Reshaping a minibinder against a YceI-like protein

The target is a lipid/polyisoprenoid-binding YceI-like domain-containing protein from Gammaproteobacteria, possibly a single domain of it: MSIAGSFQVIINSPLGDTEATLNLDVTGESVSGSIYSQDVLQNFSGGAVNGNEVSWEMDLTRPIPLHLICTATVKGNLISGVMRLGAFGDANFSGTRI

The starting design is a helical minibinder of 66 residues: SPEEAERLRARARRLYEEQKEILEIKDQEQAVRRVEEVARRYGPDPAVAEALEELLEALREREEAQ

Modelled complex:
Amino acid sequence: MSIAGSFQVIINSPLGDTEATLNLDVTGESVSGSIYSQDVLQNFSGGAVNGNEVSWEMDLTRPIPLHLICTATVKGNLISGVMRLGAFGDANFSGTRI
Amino acid sequence: SPEEAERLRARARRLYEEQKEILEIKDQEQAVRRVEEVARRYGPDPAVAEALEELLEALREREEAQ
Repeated sequence: MSIAGSFQVIINSPLGDTEATLNLDVTGESVSGSIYSQDVLQNFSGGAVNGNEVSWEMDLTRPIPLHLICTATVKGNLISGVMRLGAFGDANFSGTRI
Repeated sequence: SPEEAERLRARARRLYEEQKEILEIKDQEQAVRRVEEVARRYGPDPAVAEALEELLEALREREEAQ
């Protein structure tokens, strides 16, 4: 099953838990997409796919500037992964394809 | 250990809140001084230094947009 698609995820971070919609769009070995959470949409591009693993980076600007480094594994309808939050530690996320 | 993990979470939350407070300071010089105070409190932690550099860049961009 393709990595591409939309997923509803729960993100567990040192700063709290939240829900988000993660969209992955795959072209060749590249990935782009978006994360929608708490009425804010953040886009990313330039990520990479390797088998069932995907990685990308993105910059958040609100409420503070934060560079995220993200990795995930997609197995069928399931996704799980980690977002590295720099000084704020790591967030785990998991969810299901919509 | 659970105690160390909680200490790290509390530290991360404090840093996050202080950065939000700094971005609310209108006076640029005062905001930069506050970043320097935070930097001294957290010592030589590369991840914190990187976060504070990003904050300073956001403050600079804010000033240039005025």

The site on the target is largely nonpolar. Loops supply Pro14, Leu15, Gly16, Pro63, Ile64, Pro65 and Ala87, while strands supply Asp59, His67, Gly86 and Phe88. The binder meets this surface with helices 1 and 3.

All structures and binding outcomes here come from computed models of the complex, not from measurements. Each design is compared with the baseline, the best design up to that point.

What happens when the starting binder takes V32M in helix 2 and A47E in helix 3?

Result: Predicted binding is weaker, and both edits are dropped. Position 32 has no lasting contact with the target either way. Ala47 lies against the target's Ala87, and Glu47 also reaches Gly86. A charge may be poorly accommodated beside these small, uncharged residues, although the two edits cannot be separated.

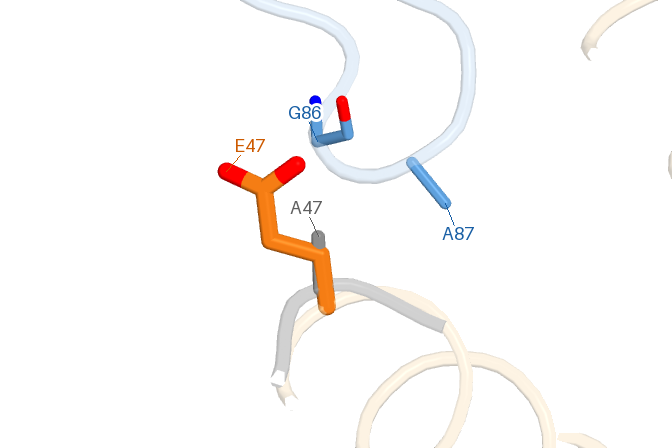
A47E beside the target's Gly86 and Ala87, with the old side chain gray, the new one orange and target residues blue. In every panel, a dashed line is a polar contact in that particular model; a bond that most other predictions lack is treated as absent in the text.

How does the binder respond to K20F in helix 1?

Result: Predicted binding is far weaker, so Lys20 stays. The lysine rests on the target's Pro63 and Ile64, probably through its flexible carbon chain. With phenylalanine, the binder cannot be placed reliably. A rigid ring may fit badly here, but there are no trustworthy contacts to confirm that.

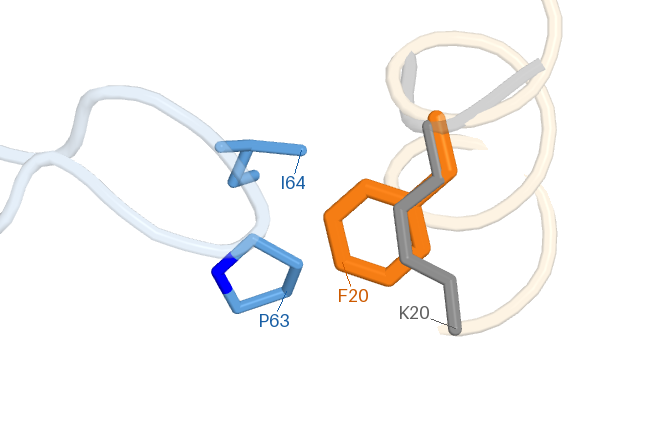
K20F overlaid on the baseline's pose, near the target's Pro63 and Ile64.

What does R9M do, earlier in the same helix?

Result: The edit makes predicted binding much weaker and is discarded. Arg9 lies against the target's Pro14, whereas the methionine design has no dependable docking position. Methionine would normally suit a proline ring, so that contact alone does not explain the loss.

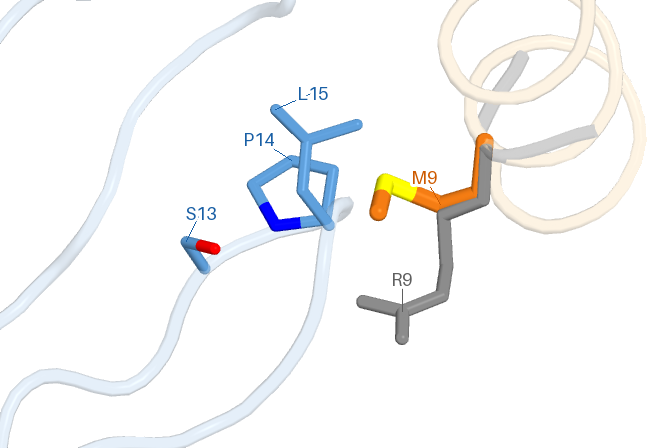
R9M superimposed on the baseline's pose, with the target's Ser13, Pro14 and Leu15.

What if that position takes an aromatic ring, through R9Y?

Result: Again predicted binding is far weaker, and the binder's placement is uncertain. Arg9 is retained. Since neither replacement reproduces its effect beside the target's Pro14, its charge or long polar tip may matter.

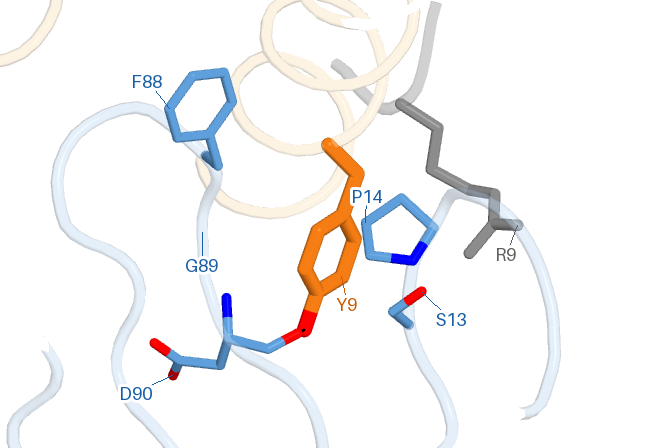
R9Y with the target's Ser13, Pro14, Phe88, Gly89 and Asp90.

What comes of reversing a charge in helix 3 with E54R?

Result: Predicted binding is stronger, and this design becomes the baseline. Glu54 touches only the target's Pro65. Arg54 keeps that contact, leans on His67 and forms a salt bridge with Asp59. The gain could reflect the charge pairing, the broader contact or the removal of an acid near another acid.

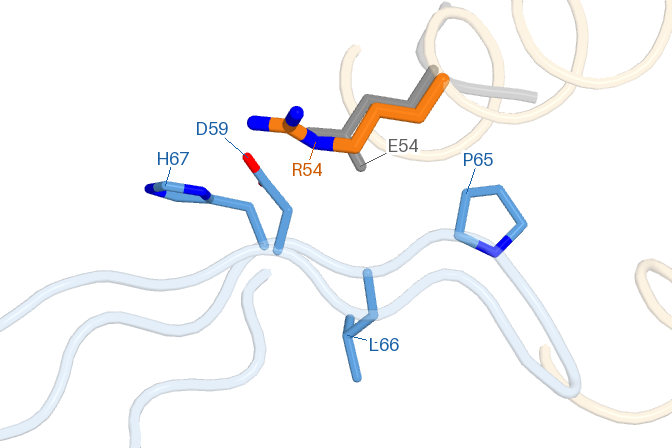
E54R among the target's Asp59, Pro65, Leu66 and His67.

How do E18D and Q19M, neighbours in helix 1, fare together?

Result: The pair gives stronger predicted binding, and both edits join the baseline. Position 18 stays clear of the target. Gln19 meets the target's Ile64, while Met19 reaches both Ile64 and Phe88. Elsewhere, Arg54 lets go of the target's Pro65. A nonpolar chain between two hydrophobic residues is the likelier source of the gain, but Q19M is not tested alone.

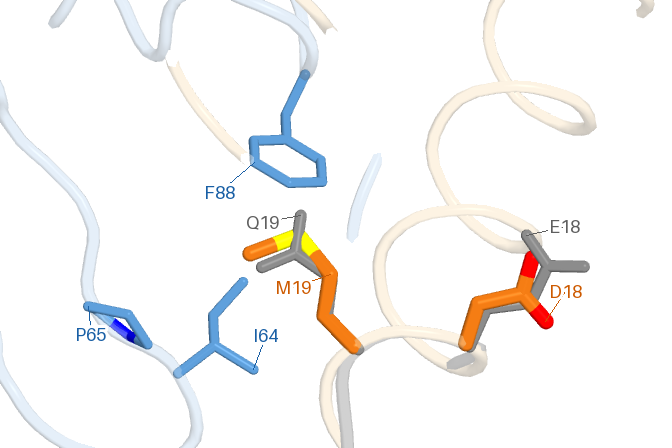
Q19M and E18D, shown with the target's Ile64, Pro65 and Phe88.

What is the effect of R13I in helix 1?

Result: Predicted binding is about the same, and the baseline stands. There, Arg13 hydrogen-bonds to the backbone of the target's Pro14 and Leu15 and rests against that leucine. Ile13 only grazes them. The binder's Arg9 picks up a hydrogen bond to the Pro14 backbone, which may offset the loss.

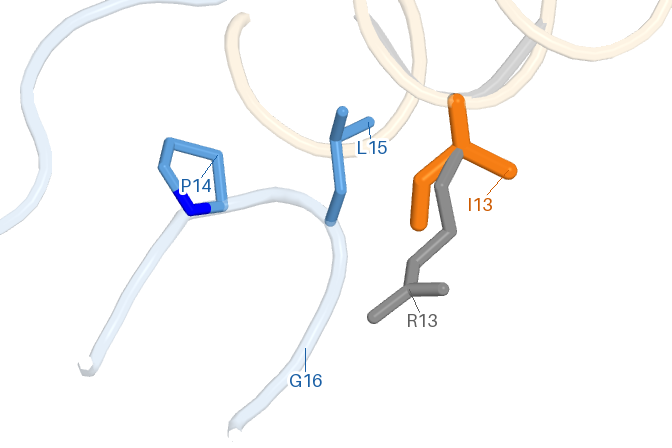
R13I next to the target's Pro14, Leu15 and Gly16.

Where does L56R, in helix 3, leave the design?

Result: Little changes in predicted binding, so Leu56 remains. Neither side chain engages the target consistently. The binder's Ala51 and Arg54 gain contacts with the target's Phe88 and Pro65, respectively, without evident benefit.

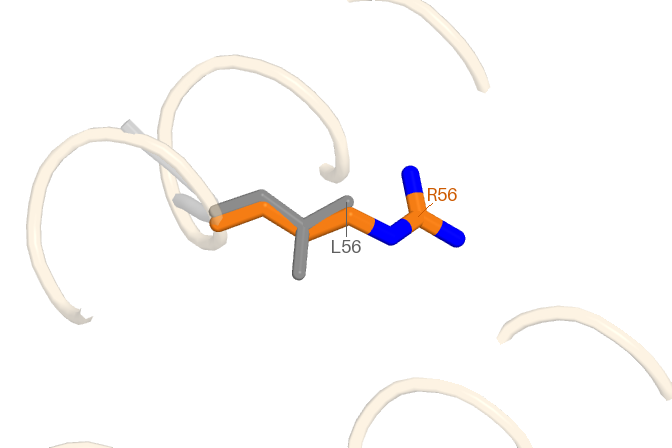
L56R, with no target residue near enough to draw.

How does R13K, exchanging one basic residue for another in helix 1, compare?

Result: Predicted binding holds roughly level, and the edit is not adopted. Lys13 loses arginine's backbone hydrogen bonds and merely brushes the target's Leu15. No replacement bond appears this time, suggesting that those bonds contribute little overall.

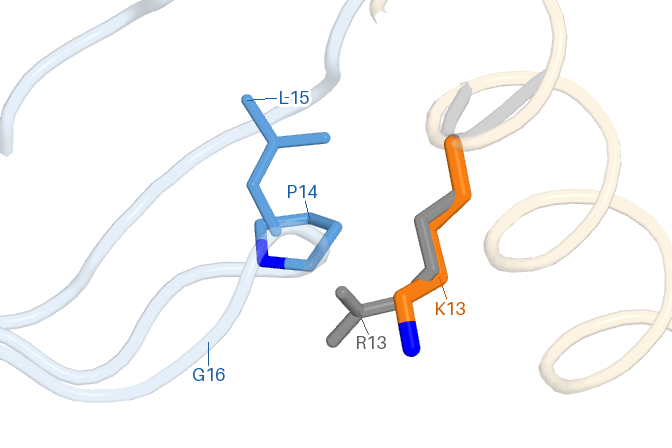
R13K alongside the target's Pro14, Leu15 and Gly16.

What follows from moving a side-chain branch with L23I in helix 1?

Result: There is no clear shift in predicted binding, and Leu23 is kept. Leucine sits against the target's Ile64, while isoleucine makes only glancing contact with Pro63 and Ile64. A snug fit at this position appears dispensable.

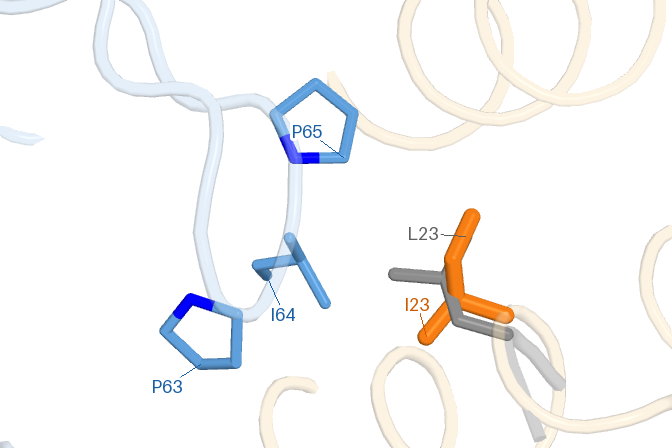
L23I near the target's Pro63, Ile64 and Pro65.

What happens when two alanines grow, with A12V in helix 1 and A58W in helix 3?

Result: This design is predicted to bind more weakly and is set aside. Val12 keeps alanine's contact with the target's Phe88 and adds the target's Leu15. Trp58, like Ala58, meets the target's Pro65, which the binder's Leu23 now also reaches. However, Arg13 loses its hydrogen bond to the target's Pro14 and its packing against the adjacent leucine, and Lys20 leaves the target's Pro63. Extra bulk may shift the binder, though either edit could be responsible.

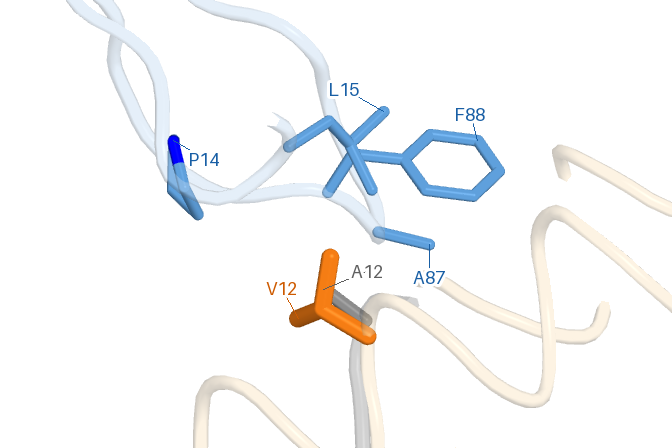
A12V amid the target's Pro14, Leu15, Ala87 and Phe88.

How does helix 1 take K20L?

Result: Predicted binding is essentially unchanged, and the baseline keeps Lys20. Leucine covers the target's Pro63 and Ile64 as lysine does. The charge therefore seems unnecessary, and phenylalanine's trouble more likely comes from size or shape.

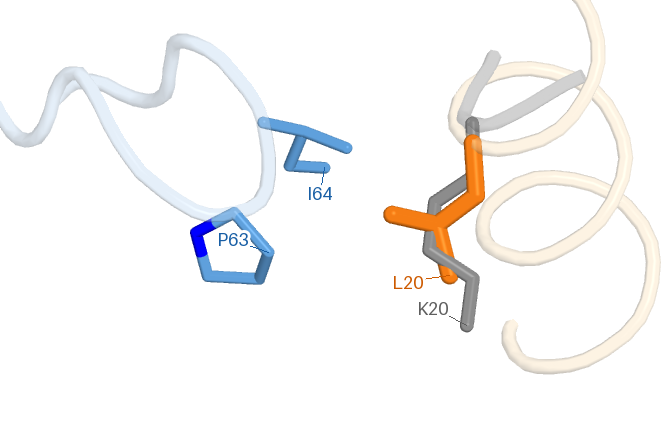
K20L beside the target's Pro63 and Ile64.

What does removing a hydroxyl group from helix 1 with Y16F do?

Result: The two designs have similar predicted binding, so Tyr16 stays. Both rings nestle among the target's Leu15, Pro63, Ile64 and Phe88. In such nonpolar surroundings, the ring probably does the work.

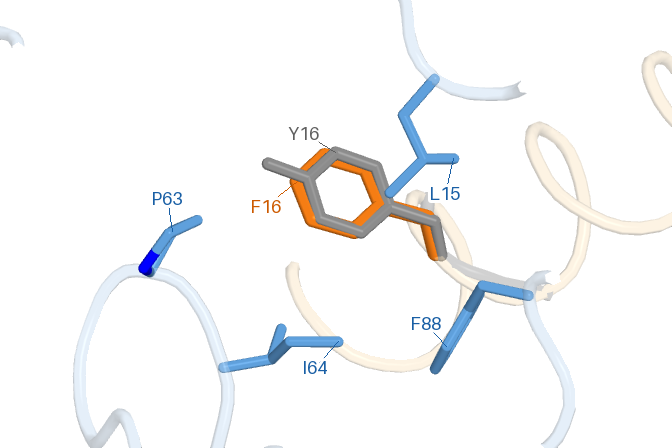
Y16F among the target's Leu15, Pro63, Ile64 and Phe88.

What if helix 3 trades a charge for a neutral chain, with R54M?

Result: Predicted binding stays about level, and Arg54 is retained. Methionine gives up the salt bridge to the target's Asp59 but lies along Pro65, Leu66 and His67. Arg13 also stops resting on the target's Leu15. Nonpolar contact may substitute for the charge pair, or much of the earlier gain may come from simply removing glutamate.

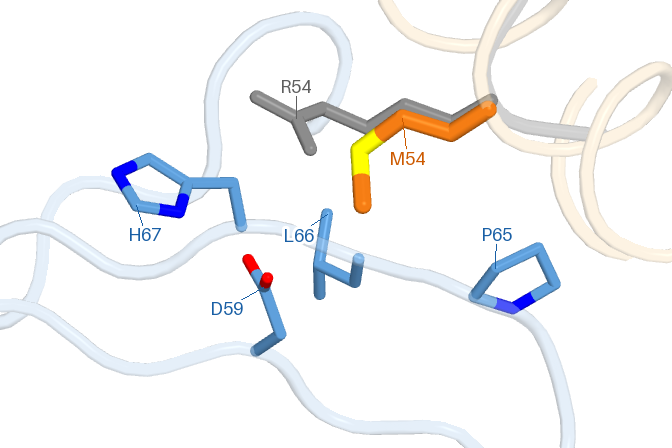
R54M with the target's Asp59, Pro65, Leu66 and His67.

How does K20A in helix 1 combine with R54H in helix 3?

Result: Together they weaken predicted binding, and neither is kept. Ala20 loses the target's Pro63 and scarcely reaches Ile64. His54 lacks the salt bridge to the target's Asp59 and only skims Pro65 and His67. Thinner contact at both positions is a plausible cause, with each edit's share unknown.

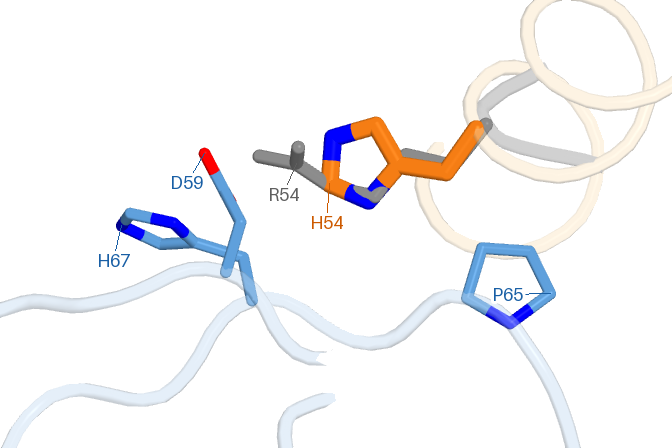
R54H near the target's Asp59, Pro65 and His67.

What about pairing R54M with L55I, next door in helix 3?

Result: Predicted binding is comparable to that of the baseline, which stays in place. Met54 again trades the salt bridge for contact along the target's Pro65, Leu66 and His67. Ile55 meets Pro65 as Leu55 does, while the binder's Ala58 loses that contact. This stretch seems to tolerate modest rearrangement.

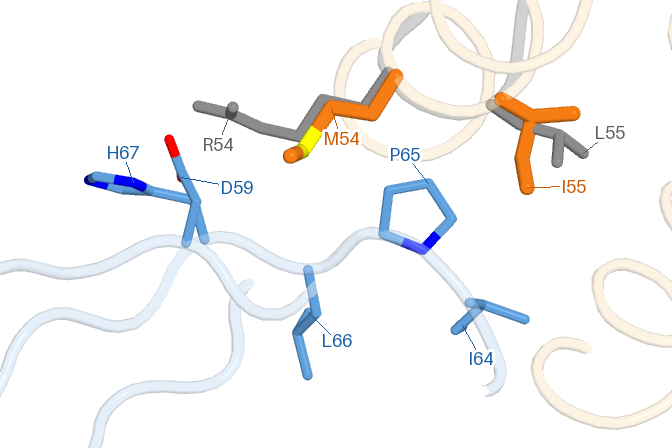
R54M and L55I with the target's Asp59, Ile64, Pro65, Leu66 and His67.

What does M19H bring to helix 1?

Result: Far weaker predicted binding rules this edit out. Met19 spans the target's Ile64 and Phe88, but the histidine design yields no reliable model of the complex. A stiff, polar ring probably suits this hydrophobic spot less well than the flexible chain of methionine or even glutamine.

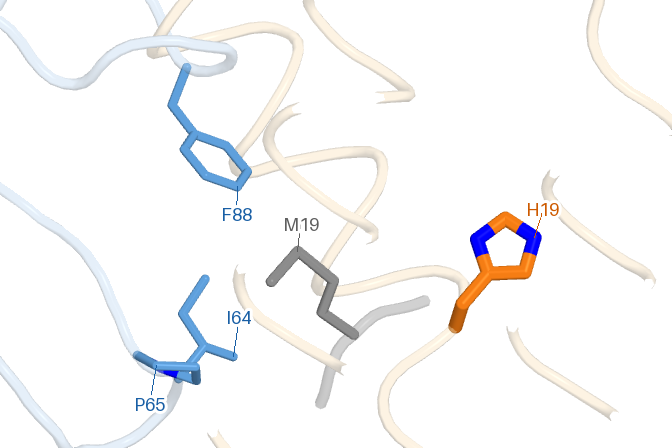
M19H placed on the baseline's pose, with the target's Ile64, Pro65 and Phe88.

How do A12N and L23M, both in helix 1, play out?

Result: Predicted binding is weaker, and the baseline is unchanged. Asn12 keeps the target's Phe88 and adds a hydrogen bond to the Ala87 backbone, while Met23 extends from the target's Ile64 to Pro65. Yet the binder's Arg9, Arg13 and Tyr16 lose their packing against the target's Pro14, Leu15 and Pro63, respectively. Those losses may outweigh the gains, though neither edit can be blamed alone.

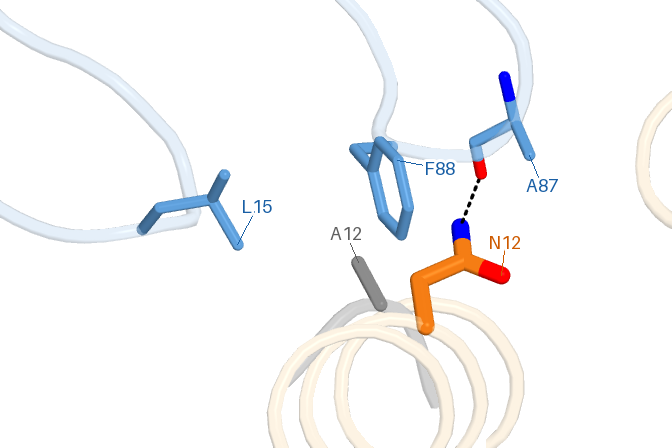
A12N beside the target's Leu15, Ala87 and Phe88.

The best design overall carries E18D, Q19M and E54R. Its predicted binding is far stronger than the starting design's, and its interface is modelled with confidence.

Final sequence: SPEEAERLRARARRLYEDMKEILEIKDQEQAVRRVEEVARRYGPDPAVAEALERLLEALREREEAQ

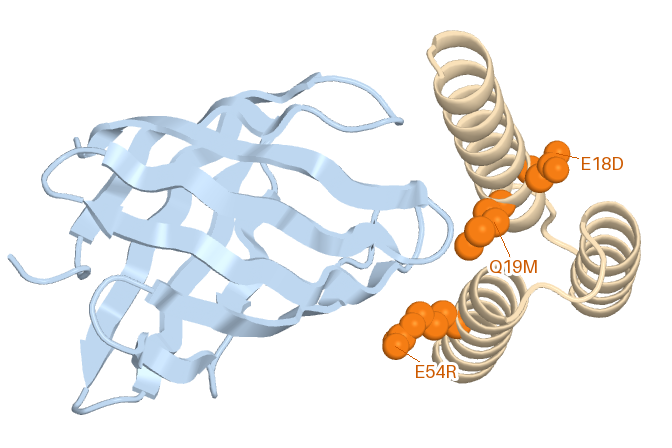
The whole final complex, with the target pale blue, the binder pale orange and side chains that differ from the start as orange spheres.

The predictions favor a binder that covers the target's Leu15, Pro63, Ile64 and Phe88 with a well-fitted nonpolar face. On binder helix 1, that means tyrosine or phenylalanine at 16, methionine at 19, lysine or leucine at 20, and leucine or isoleucine at 23. Arginine is preferred at 9, while the hydrogen bonds from 13 appear optional. On helix 3, position 54 favors a long side chain that reaches the target's His67, either arginine paired with Asp59 or methionine lying along the surface. Leucine or isoleucine at 55 covers the target's Pro65.

The clearest things to avoid are histidine at 19, phenylalanine at 20, and methionine or tyrosine at 9. With less certainty, because those edits come in pairs, the predictions also favor keeping binder positions 12, 47 and 58 small and not shortening 20 and 54 together.